The target was phosphoribosyl-AMP cyclohydrolase from Synechococcales, possibly a single domain of it.

Target sequence: MVGITLQAQAFPNVQVMNNNITIAEVIAAQKGWCQGLLKISAAYASGGIAKAKSTAEAVIDQGYAYQYGPVAFKPTLASGSQTFRPTRAGALSYFVGGDPAFPNDKGFALKPWRSCEATNQVIQLNGSYATTMGNVSFKNAEGQTTTVDKTWSFMKEPNGTIRILLHHSSLPYAG

Starting minibinder sequence: QNELYLSLEDMKEVFSPAQIRKFERLSKRLSEKNGGITDEQLFDAFFDAVDEAGFDDEDDEDDEDEYEAMEKQYLKKQQ

A model of the two together, with the target as the first chain:
């Protein structure tokens, strides 16, 4: 009816709870992943494998969605029957090695890496979820760059934390 | 979209306070001696020095061998 202007007063105590993920949050999450990788590399230099492992556990627990169930993870250097890493233990072993259940893992973060850059060709936002395709470039201790093709999916938790649901990484096709 | 290196705050999370103090003192010495340094080359030289020379956890301002190792890595990275 006259709604009105009543309307100007009708709901003075409105709170809008918006959990949509933004482009800036996606880019920050990718930067956070790069920071995590570099921290594991530095931890290895600082305190060896024990410190690298505890650092990697924290990085994985803060950045990936393993607490909710399987994560769709295919890292670049994994192959054969253990190509996919849907469990926390598989992800940890990929980054730092030393787990007899994954005998071929040498620890991707233990190369070590000195810089990391994520870029995007495509960003898709859908509510609290995002999917991206692009690249990540890594520099080793000798300044040599490796660039991989990267697909990521992210979820935004109600508290604002962004977590990786899907992480696929491969060398570009060479042939 | 810029290449990411660890910040000093990130390094403080993974290196001991003694190692960080040695890094900061050497960074200051190299910056004063060379008229400035890039963070990229300094962090690479620091990591190499920790890896090769074994920067210990003792905060000893007279440890010239550790400082010489870091300076050597820094100059090597500059070419």
């Amino acid at each position: 009816m006259v709604g009105i202007t009543l309307q100007a007063q009708a709901f003075p105590n409105v709170q809008v709870m918006n959990n949509n993920i933004t482009i800036a949050e996606v880019i920050a999450a990718q930067k956070g992943w790069c920071q995590g990788l570099l921290k594991i590399s530095a931890a290895y230099a600082s305190g060896g494998i024990a410190k690298a492992k505890s650092t990697a556990e924290a990085v994985i627990d803060q950045g990936y969605a393993y607490q909710y169930g399987p994560v769709a993870f295919k890292p670049t250097l994994a192959s054969g029957s253990q190509t996919f890493r849907p469990t926390r233990a598989g992800a940890l072993s990929y980054f730092v090695g030393g787990d007899p259940a994954f005998p071929n893992d040498k620890g991707f973060a233990l190369k070590p890496w000195r810089s990391c850059e994520a870029t995007n060709q495509v960003i898709q936002l859908n509510g609290s979820y995002a999917t991206t395709m692009g690249n990540v470039s890594f520099k080793n201790a000798e300044g040599q760059t490796t660039t991989v093709d990267k697909t990521w999916s992210f979820m935004k938790e109600p508290n604002g934390t962004i977590r990786i649901l899907l992480h696929h990484s491969s060398l570009p096709y060479a042939g | 979209q810029n290449e990411l290196y660890l910040s000093l705050e990130d390094m403080k999370e993974v290196f001991s306070p003694a190692q960080i103090r040695k890094f900061e003192r050497l960074s200051k010495r190299l910056s004063e001696k060379n008229g400035g340094i890039t963070d990229e080359q300094l962090f690479d030289a620091f990591f190499d020095a920790v890896d090769e020379a074994g920067f210990d956890d003792e905060d000893d301002e007279d440890d010239e061998d550790e400082y010489e190792a870091m300076e050597k890595q820094y100059l090597k990275k500059q070419q």

Every structure and outcome here reflects a computational prediction of the interface, and none was measured at the bench.

## Mutant 1: F15D

F15D gave a far poorer predicted binder than the starting sequence, which remained the working design. The binder's loop residue Phe15 had rested against Ala42 and Ser46 on a target helix, and with aspartate there the binder could not be placed reliably. A short, charged side chain was probably a poor substitute for a ring covering these small residues.

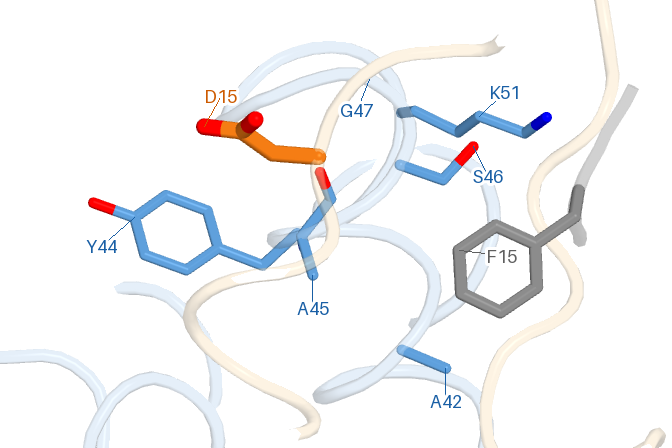
F15D laid onto the earlier pose, with the old side chain in gray, the new one in orange, and target residues including Ala42 and Ser46 in blue. Dashes in these pictures mark polar contacts in a single prediction; a bond that most other predictions lack is treated as absent in the text.

## Mutant 2: L4G and F43K

Together, L4G and F43K were predicted to improve binding, and both entered the working design. In the binder's N-terminal loop, Gly4 gave up leucine's packing against target Cys34 and Gln35 but kept the backbone hydrogen bond to Cys116. Binder Tyr5 and Ser7 gained hydrogen bonds to Gln35, while Glu3 lost its contacts with target Ser115 and its salt bridge to Lys139.

Position 43, in the binder's third helix, made no lasting target contact before or after. Removing leucine may have let the loop settle against Gln35, but neither mutation was tested alone.

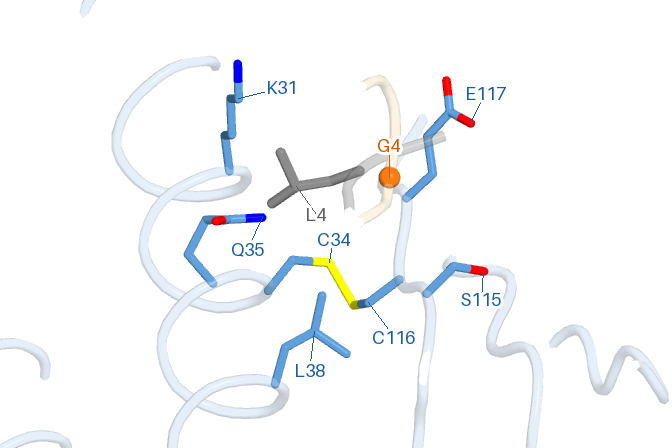
L4G beside target Cys34, Gln35 and Cys116.

## Mutant 3: L6Y and D51L

The mutant carrying L6Y and D51L was a much poorer predicted binder and was dropped. Binder Leu6, in the loop, had lain against target Leu38 and Lys39, and Asp51, in the third helix, against target Ala45. No dependable bound arrangement emerged afterward. Tyrosine may have been too large for the leucine site, although D51L could also have contributed.

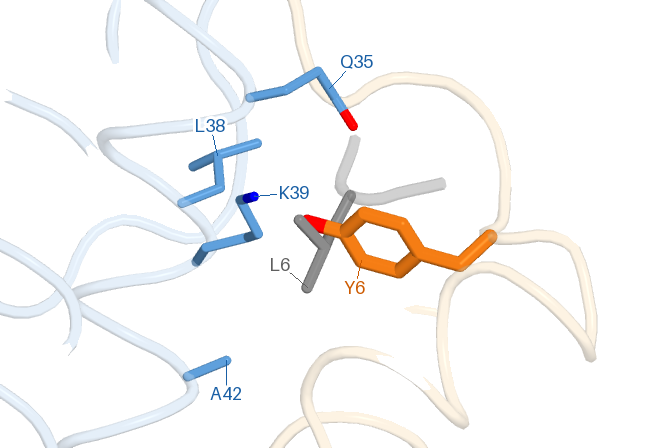
L6Y overlaid on the earlier pose, near target Leu38 and Lys39.

## Mutant 4: G4N and D10E

G4N with D10E made a far better predicted binder, which became the working design. Binder Asn4 retained the backbone bond to target Cys116 and added packing and a hydrogen bond with neighboring Glu117. In the binder's first helix, Glu10 still touched target Lys39 and, though it lacked aspartate's salt bridge, now packed against and hydrogen-bonded to Gln35.

Binder Ser7 lost its bonds to Gln35, and Glu3 gained a backbone hydrogen bond with target Lys31. Glutamate's extra reach and asparagine's polar amide both plausibly helped, in unknown proportions.

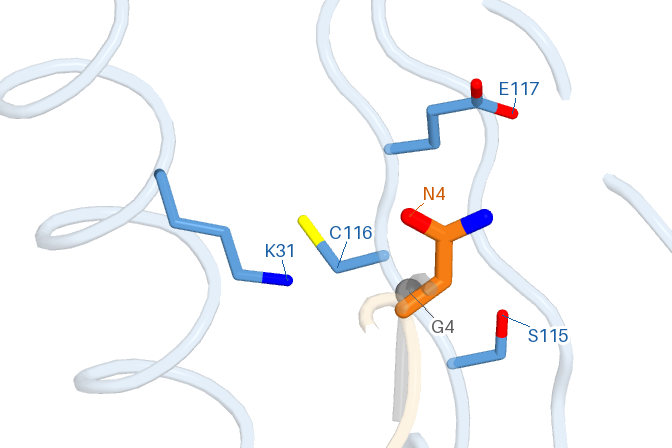
G4N with target Lys31, Cys116 and Glu117.

## Mutant 5: F47I

F47I left predicted binding essentially unchanged and was not carried forward. From the binder's third helix, isoleucine leaned on target Arg114 as phenylalanine had, although binder Asp44 lost its salt bridge to that arginine. An aromatic ring therefore seemed unnecessary here.

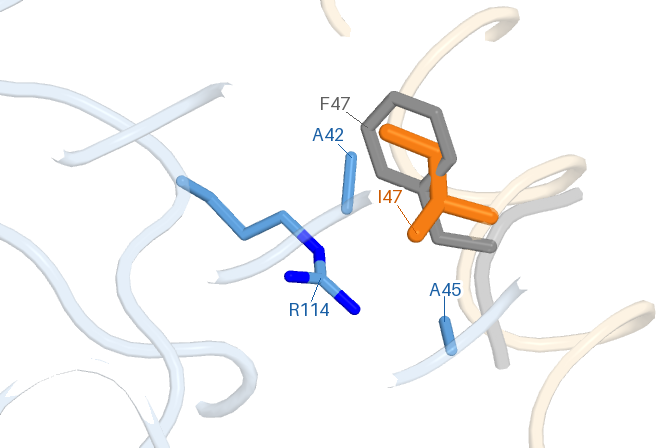
F47I among target Ala42, Ala45 and Arg114.

## Mutant 6: V14W

V14W was predicted to impair binding severely, so valine stayed. Val14, in the binder's first helix, had nestled against target Lys39, Ala42 and Ala43, with backbone hydrogen bonds to Ser46 and Lys51. The mutant had no trustworthy placement on the target. The bulky indole probably could not fit where the two helices approached so closely.

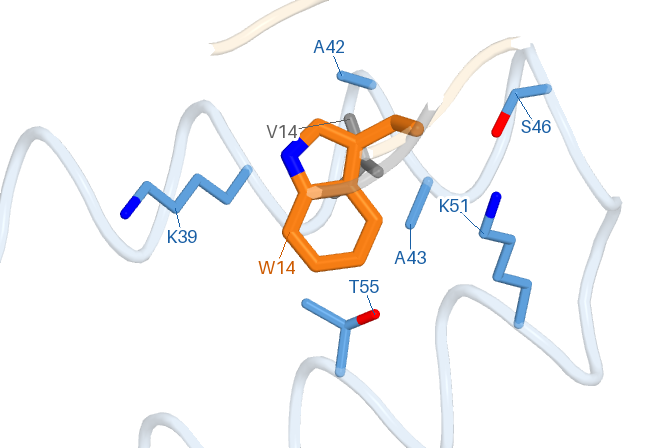
V14W with target Lys39, Ala42, Ala43, Ser46 and Lys51.

## Mutant 7: E3D and D48I

Combining E3D and D48I produced a far poorer predicted binder, and neither was kept. In the binder's loop, Asp3 exchanged a backbone hydrogen bond with target Lys31 for a salt bridge to it and a backbone bond with Gln35. In the third helix, Ile48 lost aspartate's salt bridge to target Arg114 and found no steady partner.

Binder Asp44 also let go of Arg114, and Glu10 lost its hydrogen bond to Gln35. New contacts, including binder Phe47 against target Ala42 and Ala45, did not compensate. Lost charge pairing around Arg114 was a likely cause, though D48I was not isolated.

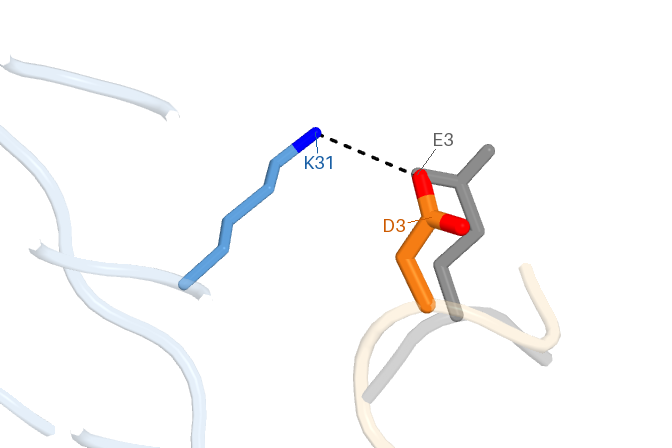
E3D next to target Lys31.

## Mutant 8: F47H and V50I

F47H plus V50I was predicted to impair binding greatly, leaving the working design as it was. Binder Phe47 had lain against target Arg114, while Val50, on the same helix, only grazed target Ala45 and Ser46. The mutant's position on the target was uncertain. Histidine may have been too polar for the arginine's aliphatic stem, or the larger isoleucine may have crowded its surroundings.

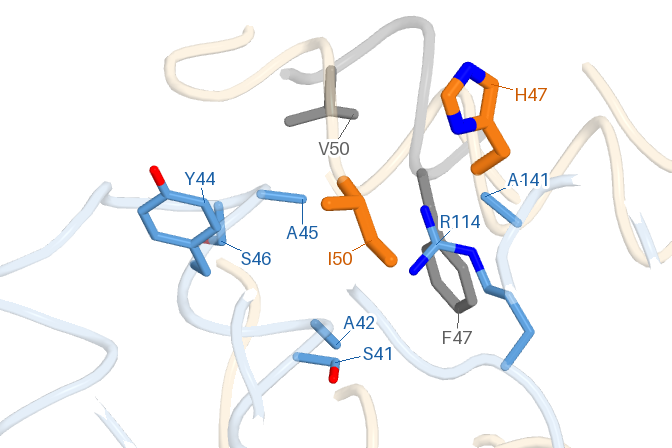
F47H and V50I superimposed on the earlier pose, with target Ala45, Ser46 and Arg114.

## Mutant 9: E13A and F15Y

With E13A and F15Y, the design was a much poorer predicted binder, and the pair was set aside. Glu13, in the binder's first helix, had packed against target Lys39 and formed a salt bridge with it, while Phe15 had covered target Ala42 and Ser46. No convincing complex was modelled for the mutant. The missing charge, a tyrosine hydroxyl forced into a snug contact, or both could have been responsible.

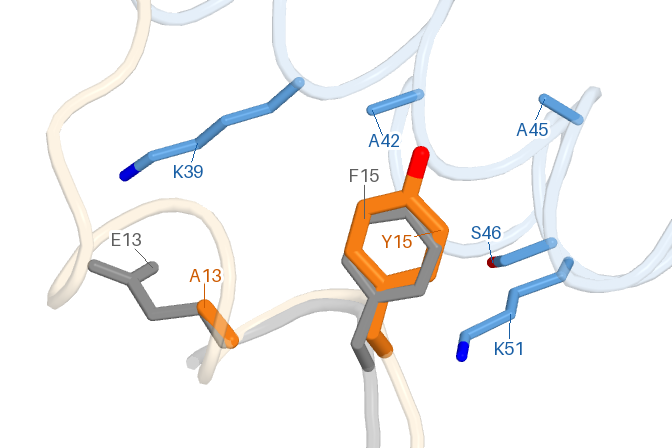
E13A and F15Y near target Lys39, Ala42 and Ser46.

## Mutant 10: V14R

V14R yielded a far poorer predicted binder and was discarded. The close fit of binder Val14 against target Lys39, Ala42 and Ala43 gave way to an unresolved binding mode. As with tryptophan, excess size was the likely problem, perhaps compounded by a positive charge near target Lys39 and Lys51.

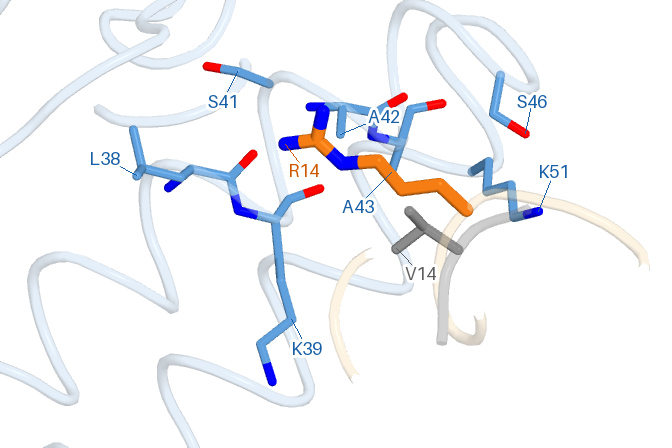
V14R laid onto the earlier pose, among target Lys39, Ala42, Ala43 and Lys51.

## Mutant 11: V50H and K77L

The pair V50H and K77L was predicted to impair binding sharply and was not adopted. Binder Val50 had brushed target Ala45 and Ser46, and histidine brushed only Ala45. In the binder's fourth helix, Lys77 had hydrogen-bonded to the backbone of target loop residue Ala141, whereas leucine, with no side-chain donor, merely skimmed Ala141 and Glu142. That bond may have mattered, but these modest changes did not fully explain so large a drop.

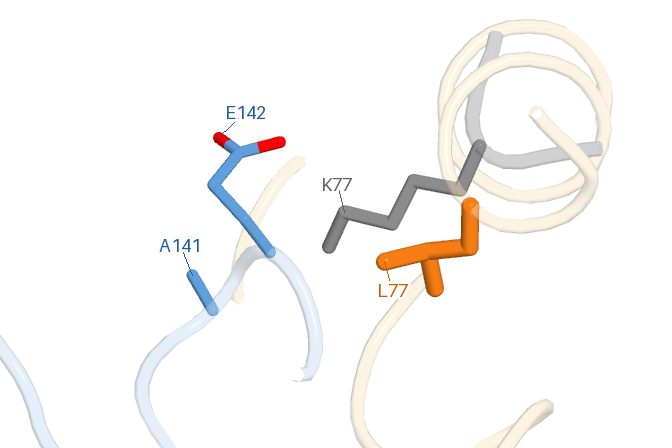
K77L beside target Ala141 and Glu142.

## Mutant 12: D51A

D51A gave a better predicted binder and joined the working design. Binder Ala51 sat against target Ala45 just as aspartate had, and Asn4 lost its hydrogen bond to target Glu117, so the contacts alone did not account for the gain. Possibly a small nonpolar side chain suited the methyl group of Ala45 better than a carboxylate, which is costly to shield from water.

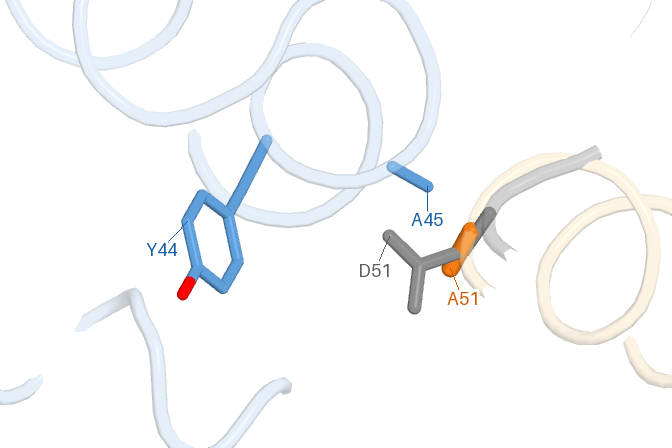
D51A with target Tyr44 and Ala45.

## Mutant 13: F47W

F47W was predicted to impair binding heavily, and phenylalanine was retained. Binder Trp47 still met target Arg114, but Tyr5 lost its backbone hydrogen bond with target Gln35, and Glu13 its packing against target Lys39. Since the smaller isoleucine had been tolerated, the larger ring may have nudged the binder enough to loosen distant contacts.

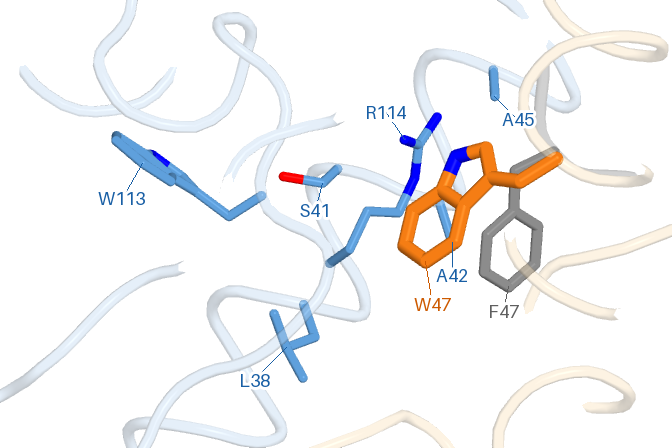
F47W near target Leu38, Ala42, Trp113 and Arg114.

## Mutant 14: L6A

The L6A mutant was a far poorer predicted binder and was not kept. Without binder Leu6 against target Leu38 and Lys39, no reliable docking was found. Alanine was probably too short to fill this hydrophobic contact. Alongside the tyrosine-containing double mutant, this suggested a preference for a side chain of about leucine's size.

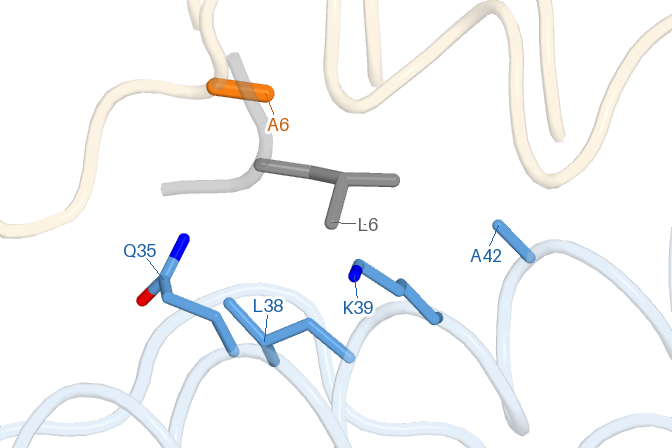
L6A overlaid on the earlier pose, with target Gln35, Leu38, Lys39 and Ala42.

## Mutant 15: N4G and E10Q

N4G and E10Q together were predicted to impair binding greatly, so the working design stood. Binder Gly4 kept the backbone bond to target Cys116 but lost the packing against Glu117. Binder Gln10 held on to target Gln35 but no longer touched Lys39.

Binder Glu13 also lost its packing against Lys39, and Glu3 its bond with target Lys31, while Phe47 gained contact with target Ala42. Both asparagine at position 4 and a negative charge near Lys39 may have been useful, but their effects could not be separated.

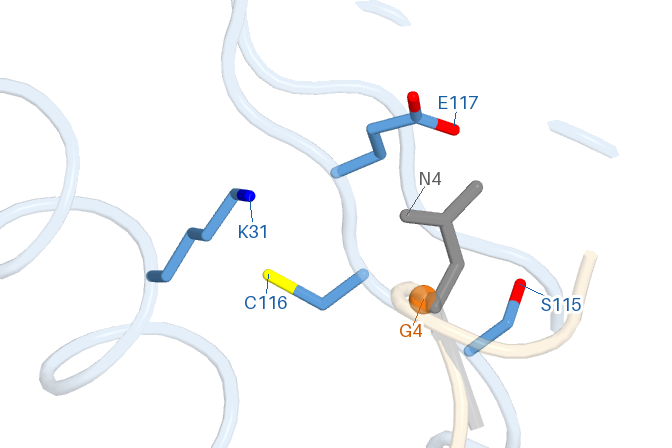
N4G beside target Lys31, Cys116 and Glu117.

## The resulting design

Mutant 12 was the best overall and a far better predicted binder than the starting sequence, from which it differed by L4N, D10E, F43K and D51A.

Final sequence: QNENYLSLEEMKEVFSPAQIRKFERLSKRLSEKNGGITDEQLKDAFFDAVAEAGFDDEDDEDDEDEYEAMEKQYLKKQQ

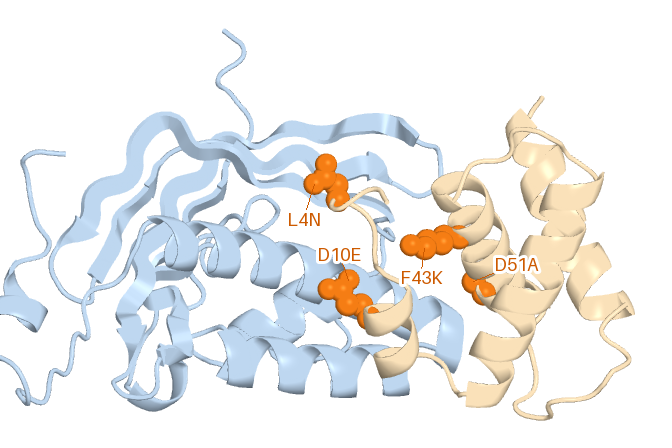
The whole final complex, with the target in pale blue, the binder in pale orange, and the side chains changed by L4N, D10E, F43K and D51A as orange spheres.

## What the predictions favored

The predictions favored closely fitted hydrophobic side chains along the target helix from Leu38 to Ser46: leucine at binder position 6, compact valine at 14, phenylalanine at 15 and alanine at 51. At binder position 47, facing target Arg114, phenylalanine and isoleucine served about equally.

Around this core, the preferred design placed acidic residues against the target's positive charges, with binder Glu10 and Glu13 at Lys39, and Asp44 and Asp48 at Arg114. Glu10 also reached target Gln35, binder Asn4 lay along the target strand at Cys116 and Glu117, and binder Lys77 bonded to the backbone of target Ala141. Support for these polar choices was less direct, resting on contacts and paired mutations.

Single mutations argued against tryptophan or arginine at binder position 14, aspartate at 15, alanine at 6 and tryptophan at 47. Pairs that removed the charge at 10, 13, 48 or 77, or changed Val50, also fared badly. Overall, the predictions favored matching nonpolar side chains to the space along the target helix while keeping acidic partners beside its Lys39 and the strand's Arg114.